# Designing a minibinder against a GFA family protein

This site on a GFA family protein poses a mixed chemical problem. Built largely from loops and strands, it sets nonpolar side chains among charged groups and exposed backbone, so a helical binder has to cover greasy surface without leaving polar atoms stranded.

Target sequence: MPSAADDPPGYPEVTGHCLCRKVRYRATAAPIWVAYCHCPSCRRATGSVIAPYAGYRPQDLVFEGEAPVRYASSPDAIRQFCGTCGTPISYESPRWPDQIHLLLGSAEHLEDLKPQGHAYCEYQVPWFEVADNLPRGHGSP

Starting binder, 67 residues: QTKEEKIKKLSKKISFLANNLDVTRDYLAKNKDDDEDKEFFEWLKNNAKKIAKKLKRKIKELRALLA

Predicted starting complex, target first:
């Protein structure tokens, strides 16, 4: 255990950035969860048929550089993206209190951010398969 | 070099798993009365169990390398 007098606990930080590197961030603790989302809103927000997310406590995700643009995509949802290059970064909603959902495509060192399940599989595109044995849920995994 | 690399990678993994378990358990404790999404909270509980088992196994591996 690291000393309280010197440095924060020994969690290796996960970092990430948008395509143009103007929006940058670091995760100072592990996520609450990691999962694939199959919902139609996430498909439109990312341009992909599947969206992998990590759910973080907001205090554990620190944005640096340019602030991302905030877009209210529905009454309950805020999506953040780079205003210059368009890279989608995160999603948050009062429906999931004390969470910010980070899209994994902008993260470095993804080996520790392995998904633990699939959410909203009722909307899964029928010709798209992910080969794994993870839990699959309608709505939450 | 190979043994040193194994120790370094394993130590990083243990640190991540330990923090992951702490964060997941903290969220569960703060939201234990939420019955709106029982499947989500059961999923988180199962994740914590898997992380704890993996953490225990990785600590055993590290002790074996250091012995």
């Amino acid at each position: 255990m690291p000393s309280a007098a010197d440095d924060p606990p020994g969690y290796p930080e996960v970092t990430g950035h948008c395509l143009c590197r103007k929006v940058r961030y670091r995760a100072t603790a592990a996520p609450i969860w990691v999962a694939y989302c199959h919902c139609p809103s996430c498909r439109r927000a990312t341009g992909s048929v599947i969206a992998p997310y990590a759910g973080y406590r907001p205090q554990d995700l620190v944005f640096e550089g340019e602030a991302p643009v905030r877009y209210a995509s529905s009454p309950d949802a805020i999506r953040q993206f780079c205003g210059t290059c368009g890279t989608p970064i995160s999603y948050e909603s009062p429906r999931w209190p004390d969470q910010i959902h980070l899209l994994l495509g902008s993260a470095e060192h993804l080996e520790d951010l392995k998904p633990q399940g699939h959410a909203y599989c009722e909307y899964q595109v029928p010709w798209f398969e992910v080969a794994d044995n993870l839990p699959r849920g309608h709505g939450s995994p | 070099q190979t043994k040193e690399e194994k120790i370094k990678k394993l130590s990083k993994k243990i640190s991540f798993l330990a923090n992951n378990l702490d964060v997941t358990r903290d969220y569960l404790a703060k939201n234990k009365d939420d019955d709106e999404d029982k499947e989500f909270f059961e999923w988180l509980k199962n994740n914590a169990k898997k992380i704890a088992k993996k953490l225990k196994r990785k600590i055993k591996e590290l002790r074996a390398l250091l012995a």

All structures and effects on binding here come from computation, not experiment. Each candidate is made from the working design, the best so far, and compared with it. Target residues are labelled as such, and all others belong to the binder.

## 1. V23L+I51Q

The takeaway for V23L+I51Q is that predicted binding deteriorates sharply. In the working design, V23 on helix 1 rests against target I32 and R57, while I51 on helix 2 only grazes target Q116. The candidate cannot be placed reliably on the target. Leucine may crowd the interface, or glutamine may disturb the binder's own packing, but the two effects cannot be separated. Neither edit is kept.

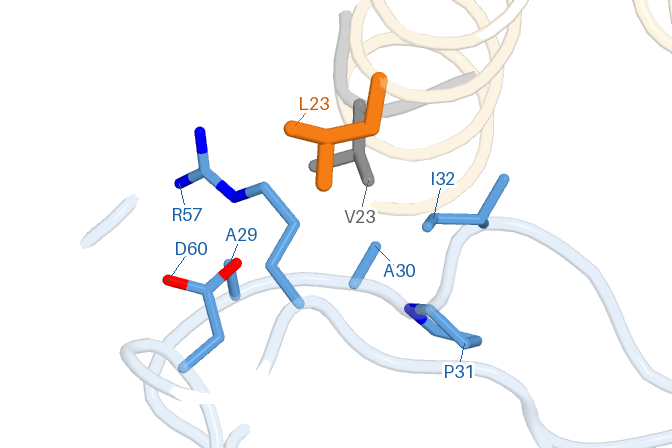
V23L, with the old side chain in gray, the new one in orange and target residues, including I32 and R57, in blue. Each close-up shows one of several predicted models, with close polar atoms joined by dashes; the text follows the consensus of the predictions, so the two can differ.

## 2. D26N

The D26N variant shows essentially unchanged binding to the target in the model. D26 on helix 1 forms a salt bridge with target R57, which the neutral asparagine merely brushes. A new salt bridge between K30 and target D98 may offset the loss. The working design keeps D26.

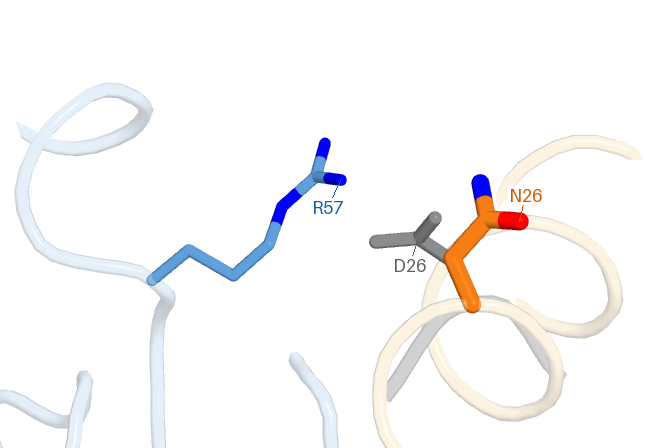
D26N beside target R57.

## 3. Y27N

The Y27N variant is predicted to bind far less strongly. Y27 on helix 1 lies against target I32, D98 and Q99, and hydrogen-bonds to target Q99 and the backbone of target P97. With asparagine, no dependable bound structure emerges. The short amide probably cannot supply either the ring's surface or its reach, and tyrosine stays.

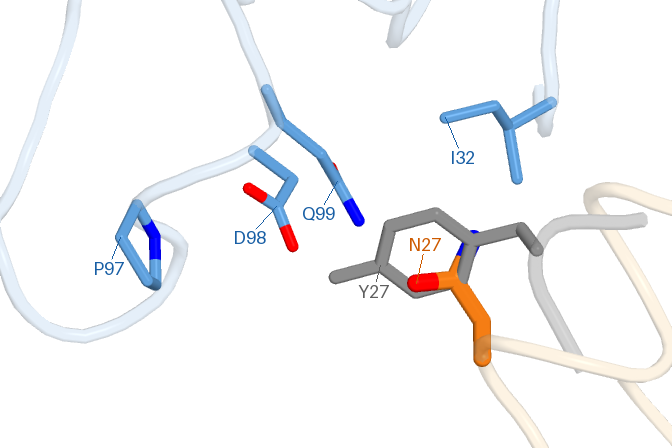
Y27N among target I32, P97, D98 and Q99.

## 4. W43V

The W43V variant shows much poorer computed binding. W43 on helix 2 contacts target W33, A35, Q116, G117, P135 and P141, and hydrogen-bonds to the backbone of target Q116. The candidate's position on the target is uncertain. Valine is much smaller than tryptophan and has no side-chain donor, which plausibly explains the loss. The edit is dropped.

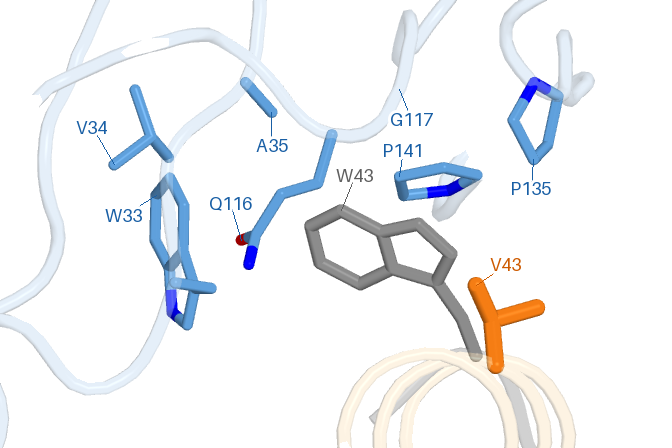
W43V overlaid on the earlier design's pose, near target W33, Q116, P135 and P141.

## 5. N31Y

For N31Y, the takeaway is that predicted binding improves. N31 on helix 1 hardly reaches target P97, whereas tyrosine settles against both target P97 and D98. Aromatic rings pair well with proline, so the gain likely comes from covering more of this loop. N31Y joins the working design.

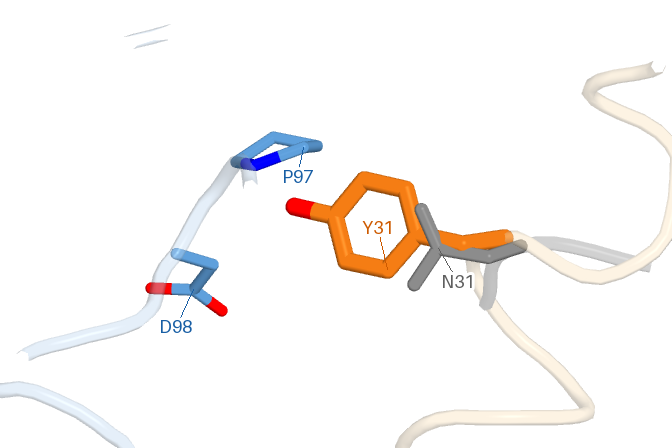
N31Y next to target P97 and D98.

## 6. K12R+N20Q

The K12R+N20Q variant shows improved binding to the target in the model. Both positions are on helix 1. K12 only skims target P12, while arginine lies against it and forms a salt bridge with target D112. Q20 touches target A30 just as N20 does, and F16 gains contact with target L113. The visible changes favor arginine as the explanation, but neither edit is tested alone. Both are carried forward.

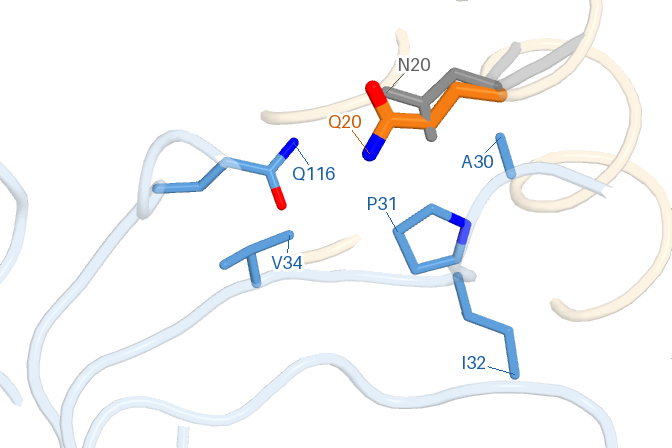
N20Q near target A30, P31, I32 and Q116.

## 7. Y27V

The Y27V variant is expected to bind much less strongly. Valine still meets target I32 and picks up target R57, but gives up tyrosine's packing and hydrogen bonds along target P97, D98 and Q99. Elsewhere, Y31 leaves target P97, and the hydrogen bonds from D37 to target S140 and from W43 to target Q116 disappear. A small nonpolar group seems insufficient to seat the binder here, and Y27 remains.

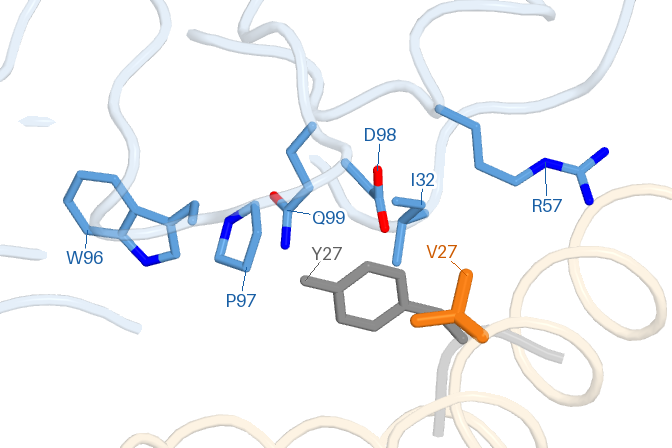
Y27V with target I32, R57 and the W96 to Q99 loop.

## 8. N47K

The N47K variant shows far poorer predicted binding. N47 on helix 2 sits against target Q116 and hydrogen-bonds to it. Lysine still touches that residue, but bonds instead to the backbone of target I32 and leans on target W33. F16 loses target L113, and W43 loses target A35. The new contacts may not repay the cost of putting a charge in this partly nonpolar spot. N47 is retained.

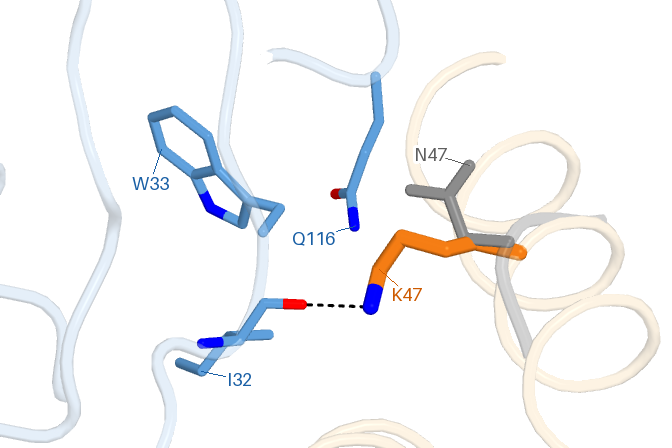
N47K beside target I32, W33 and Q116.

## 9. F40M+L44I

The takeaway for F40M+L44I is that modelled binding falls steeply. On helix 2, F40 rests on target W33, and L44 on target I32 and W33. Methionine shifts to target W96 and P141, while isoleucine keeps leucine's partners. W43 also loses its hydrogen bond to the backbone of target Q116. Both replacements are hydrophobic, suggesting that shape matters here, though either could be responsible. Both are discarded.

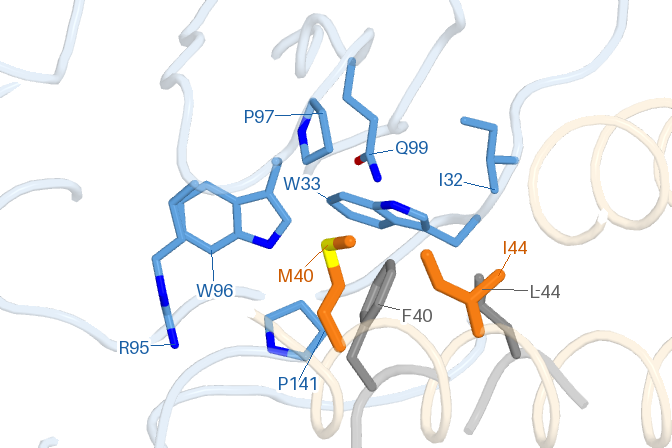
F40M+L44I near target I32, W33, W96 and P141.

## 10. F16R+W43I

The F16R+W43I variant shows greatly reduced binding to the target in the model. F16 on helix 1 spans target Y11, A30, P31, D112 and L113. Arginine keeps target Y11 and D112, forming a salt bridge with the latter, and touches target P12 with a hydrogen bond to its backbone. I43 retains only a glancing contact with target P141, and D37 loses its bond to target S140. Removing tryptophan could be enough to explain this, given W43V, but arginine's share is unknown. Neither edit is kept.

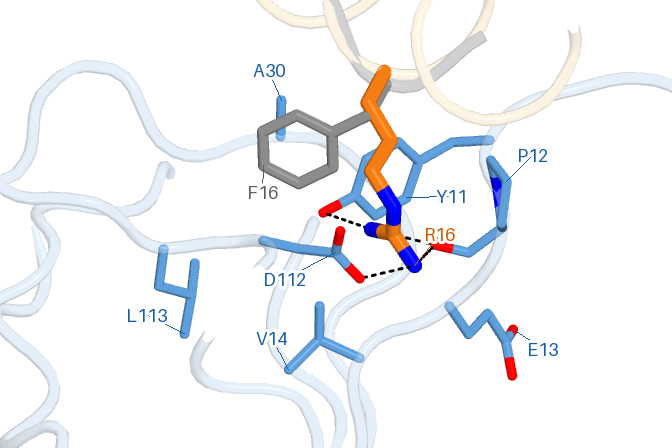
F16R among target Y11, P12, A30, D112 and L113.

## 11. R12H

The R12H variant is predicted to bind about as strongly as the working design. Histidine keeps the contact with target P12 and replaces the salt bridge to target D112 with packing and a hydrogen bond. F16 slips away from target L113. Position 12 apparently has more than one way to engage these partners, and R12 stays.

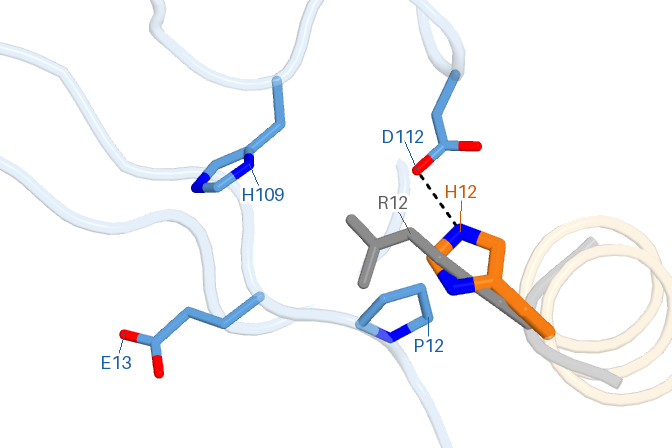
R12H near target P12, E13, H109 and D112.

## 12. Y27N

The Y27N variant, now made alongside R12, Q20 and Y31, shows much poorer computed binding. In place of tyrosine's bridge from target I32 to target P97, D98 and Q99, there is again no trustworthy bound arrangement. The accepted edits evidently cannot make up for this one, so it is set aside.

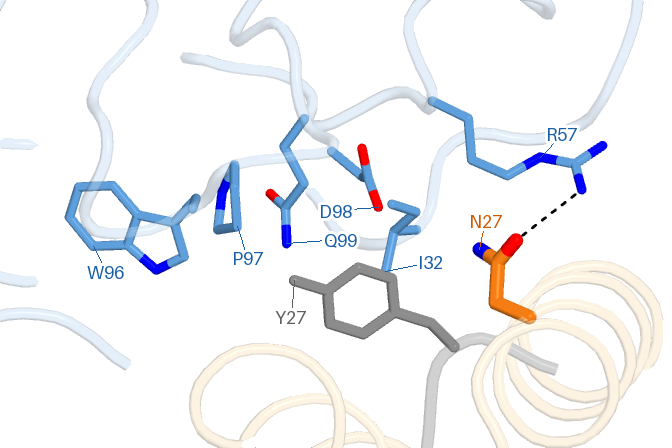
Y27N with target I32, R57 and W96 through Q99.

## 13. N19Y

For N19Y, the takeaway is that predicted binding deteriorates. N19 on helix 1 nestles against target Y11, A29 and A30 and hydrogen-bonds to the backbone of the last. Tyrosine keeps only target Y11. F16 and Q20 lose target A30, and D37 loses its bond to target S140. In exchange, Q20 bonds to target Q116, V23 meets target A30 and F40 meets target W96. The bulky ring seems to shift the binder into a less favorable fit, and N19 is kept.

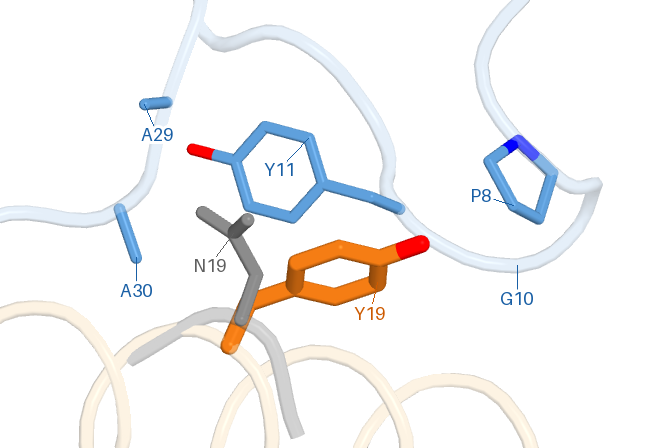
N19Y beside target Y11, A29 and A30.

## 14. Y27F+L44K

The Y27F+L44K variant shows sharply reduced binding to the target in the model. Phenylalanine preserves the ring's packing but, lacking a hydroxyl, makes neither of tyrosine's hydrogen bonds. K44 loses target I32 and brings a charge beside target W33. Y31 parts from target P97, and W43 loses target P135 and its backbone hydrogen bond, although F40 gains target W96 and S140. The missing hydroxyl, the added charge or both could be the cause. Neither edit goes forward.

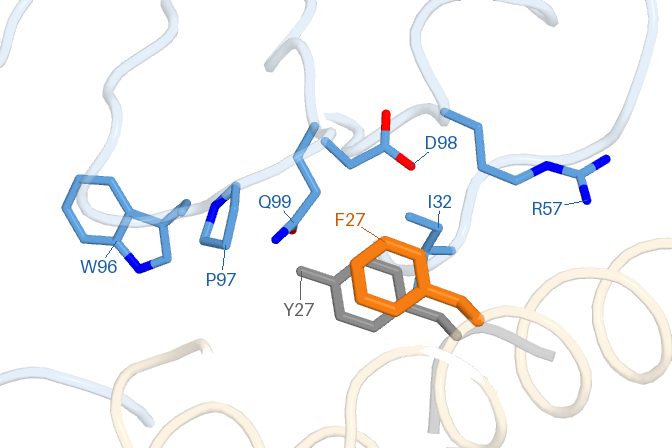
Y27F facing target I32, P97, D98 and Q99.

## 15. F16L+W43F

The F16L+W43F variant is expected to bind less strongly. L16 keeps target Y11 and D112 and adds target P12, but gives up target A30, P31 and L113. F43 holds target W33, Q116, G117 and P141, losing target A35, P135 and the backbone hydrogen bond. The decline is milder than in candidates with valine or isoleucine at 43, perhaps because a smaller ring does part of tryptophan's job, though the paired edit clouds the comparison. The working design is unchanged.

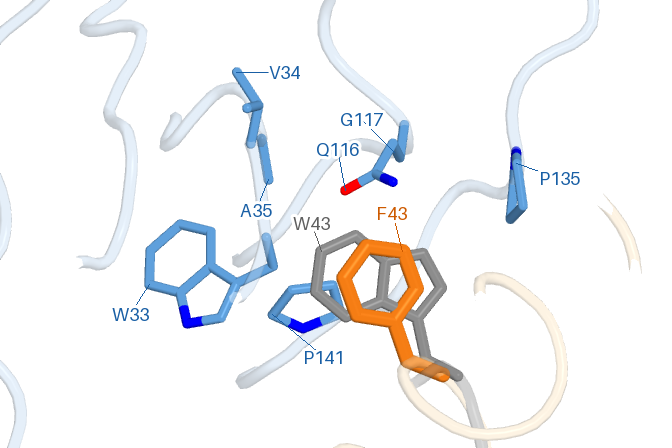
W43F among target W33, A35, Q116, G117, P135 and P141.

## 16. F40E+N47D

The F40E+N47D variant shows far poorer predicted binding. The edits put carboxylates where F40 meets target W33 and N47 bonds to target Q116, and no reliable complex results. Glutamate is a poor substitute for an aromatic face, and aspartate lacks asparagine's hydrogen-bond donor, so either may contribute. Both are dropped.

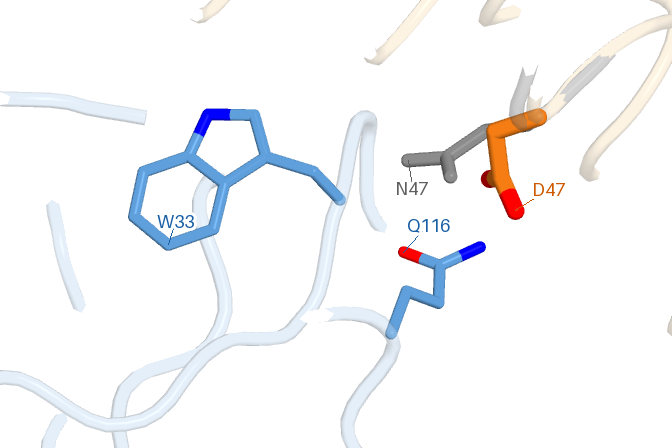
N47D superimposed on the earlier design's pose, beside target W33 and Q116.

## 17. Q20F

The takeaway for Q20F is that predicted binding holds about steady. Q20 rests on target A30, while phenylalanine also reaches target P31, W33 and Q116, and K13 gains a salt bridge with target D112. The contacts do not explain why this brings no clear benefit. Q20 remains.

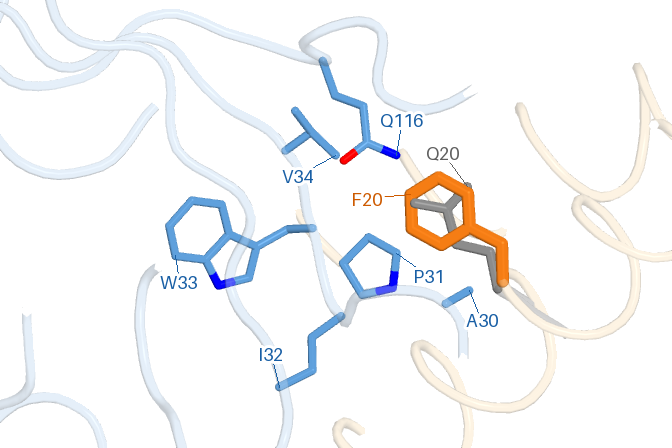
Q20F near target A30, P31, W33 and Q116.

## The final design

The best design overall is candidate 6, which carries K12R+N20Q+N31Y. It is predicted to bind better than the start, and its interface is modelled with confidence.

Final sequence: QTKEEKIKKLSRKISFLANQLDVTRDYLAKYKDDDEDKEFFEWLKNNAKKIAKKLKRKIKELRALLA

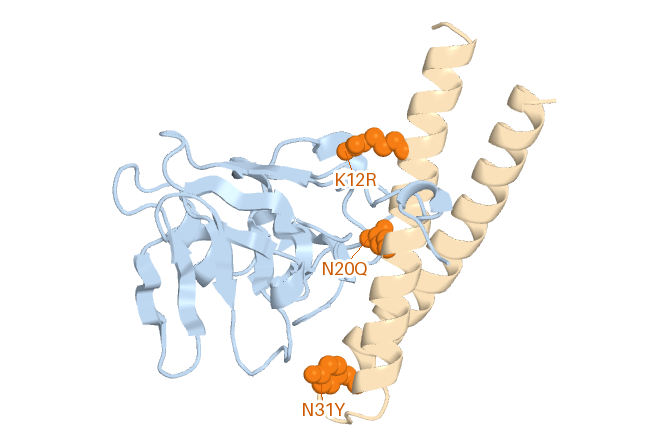
The whole final complex, with the target in pale blue, the binder in pale orange and the side chains that differ from the start as orange spheres.

## What this target wants from a binder

The predictions favor a large aromatic anchor on each helix, each also able to hydrogen-bond. Y27 links target I32 to the loop at target P97 to Q99, and W43 spreads from target W33 to target P141 while bonding to the backbone of target Q116. Small neutral amides are favored at 19 and 47, for the backbone of target A30 and for target Q116. F16, V23, F40 and L44 supply nonpolar packing that appears worth keeping, although that evidence comes only from paired edits.

The predicted gains lie around this core: a tyrosine at 31 against target P97 and D98, and arginine at 12 together with glutamine at 20. Histidine at 12, phenylalanine at 20 and asparagine at 26 are tolerated. The predictions argue against shrinking either anchor, adding a bulky ring at 19, or placing charges on the face of helix 2 that meets target W33 and Q116.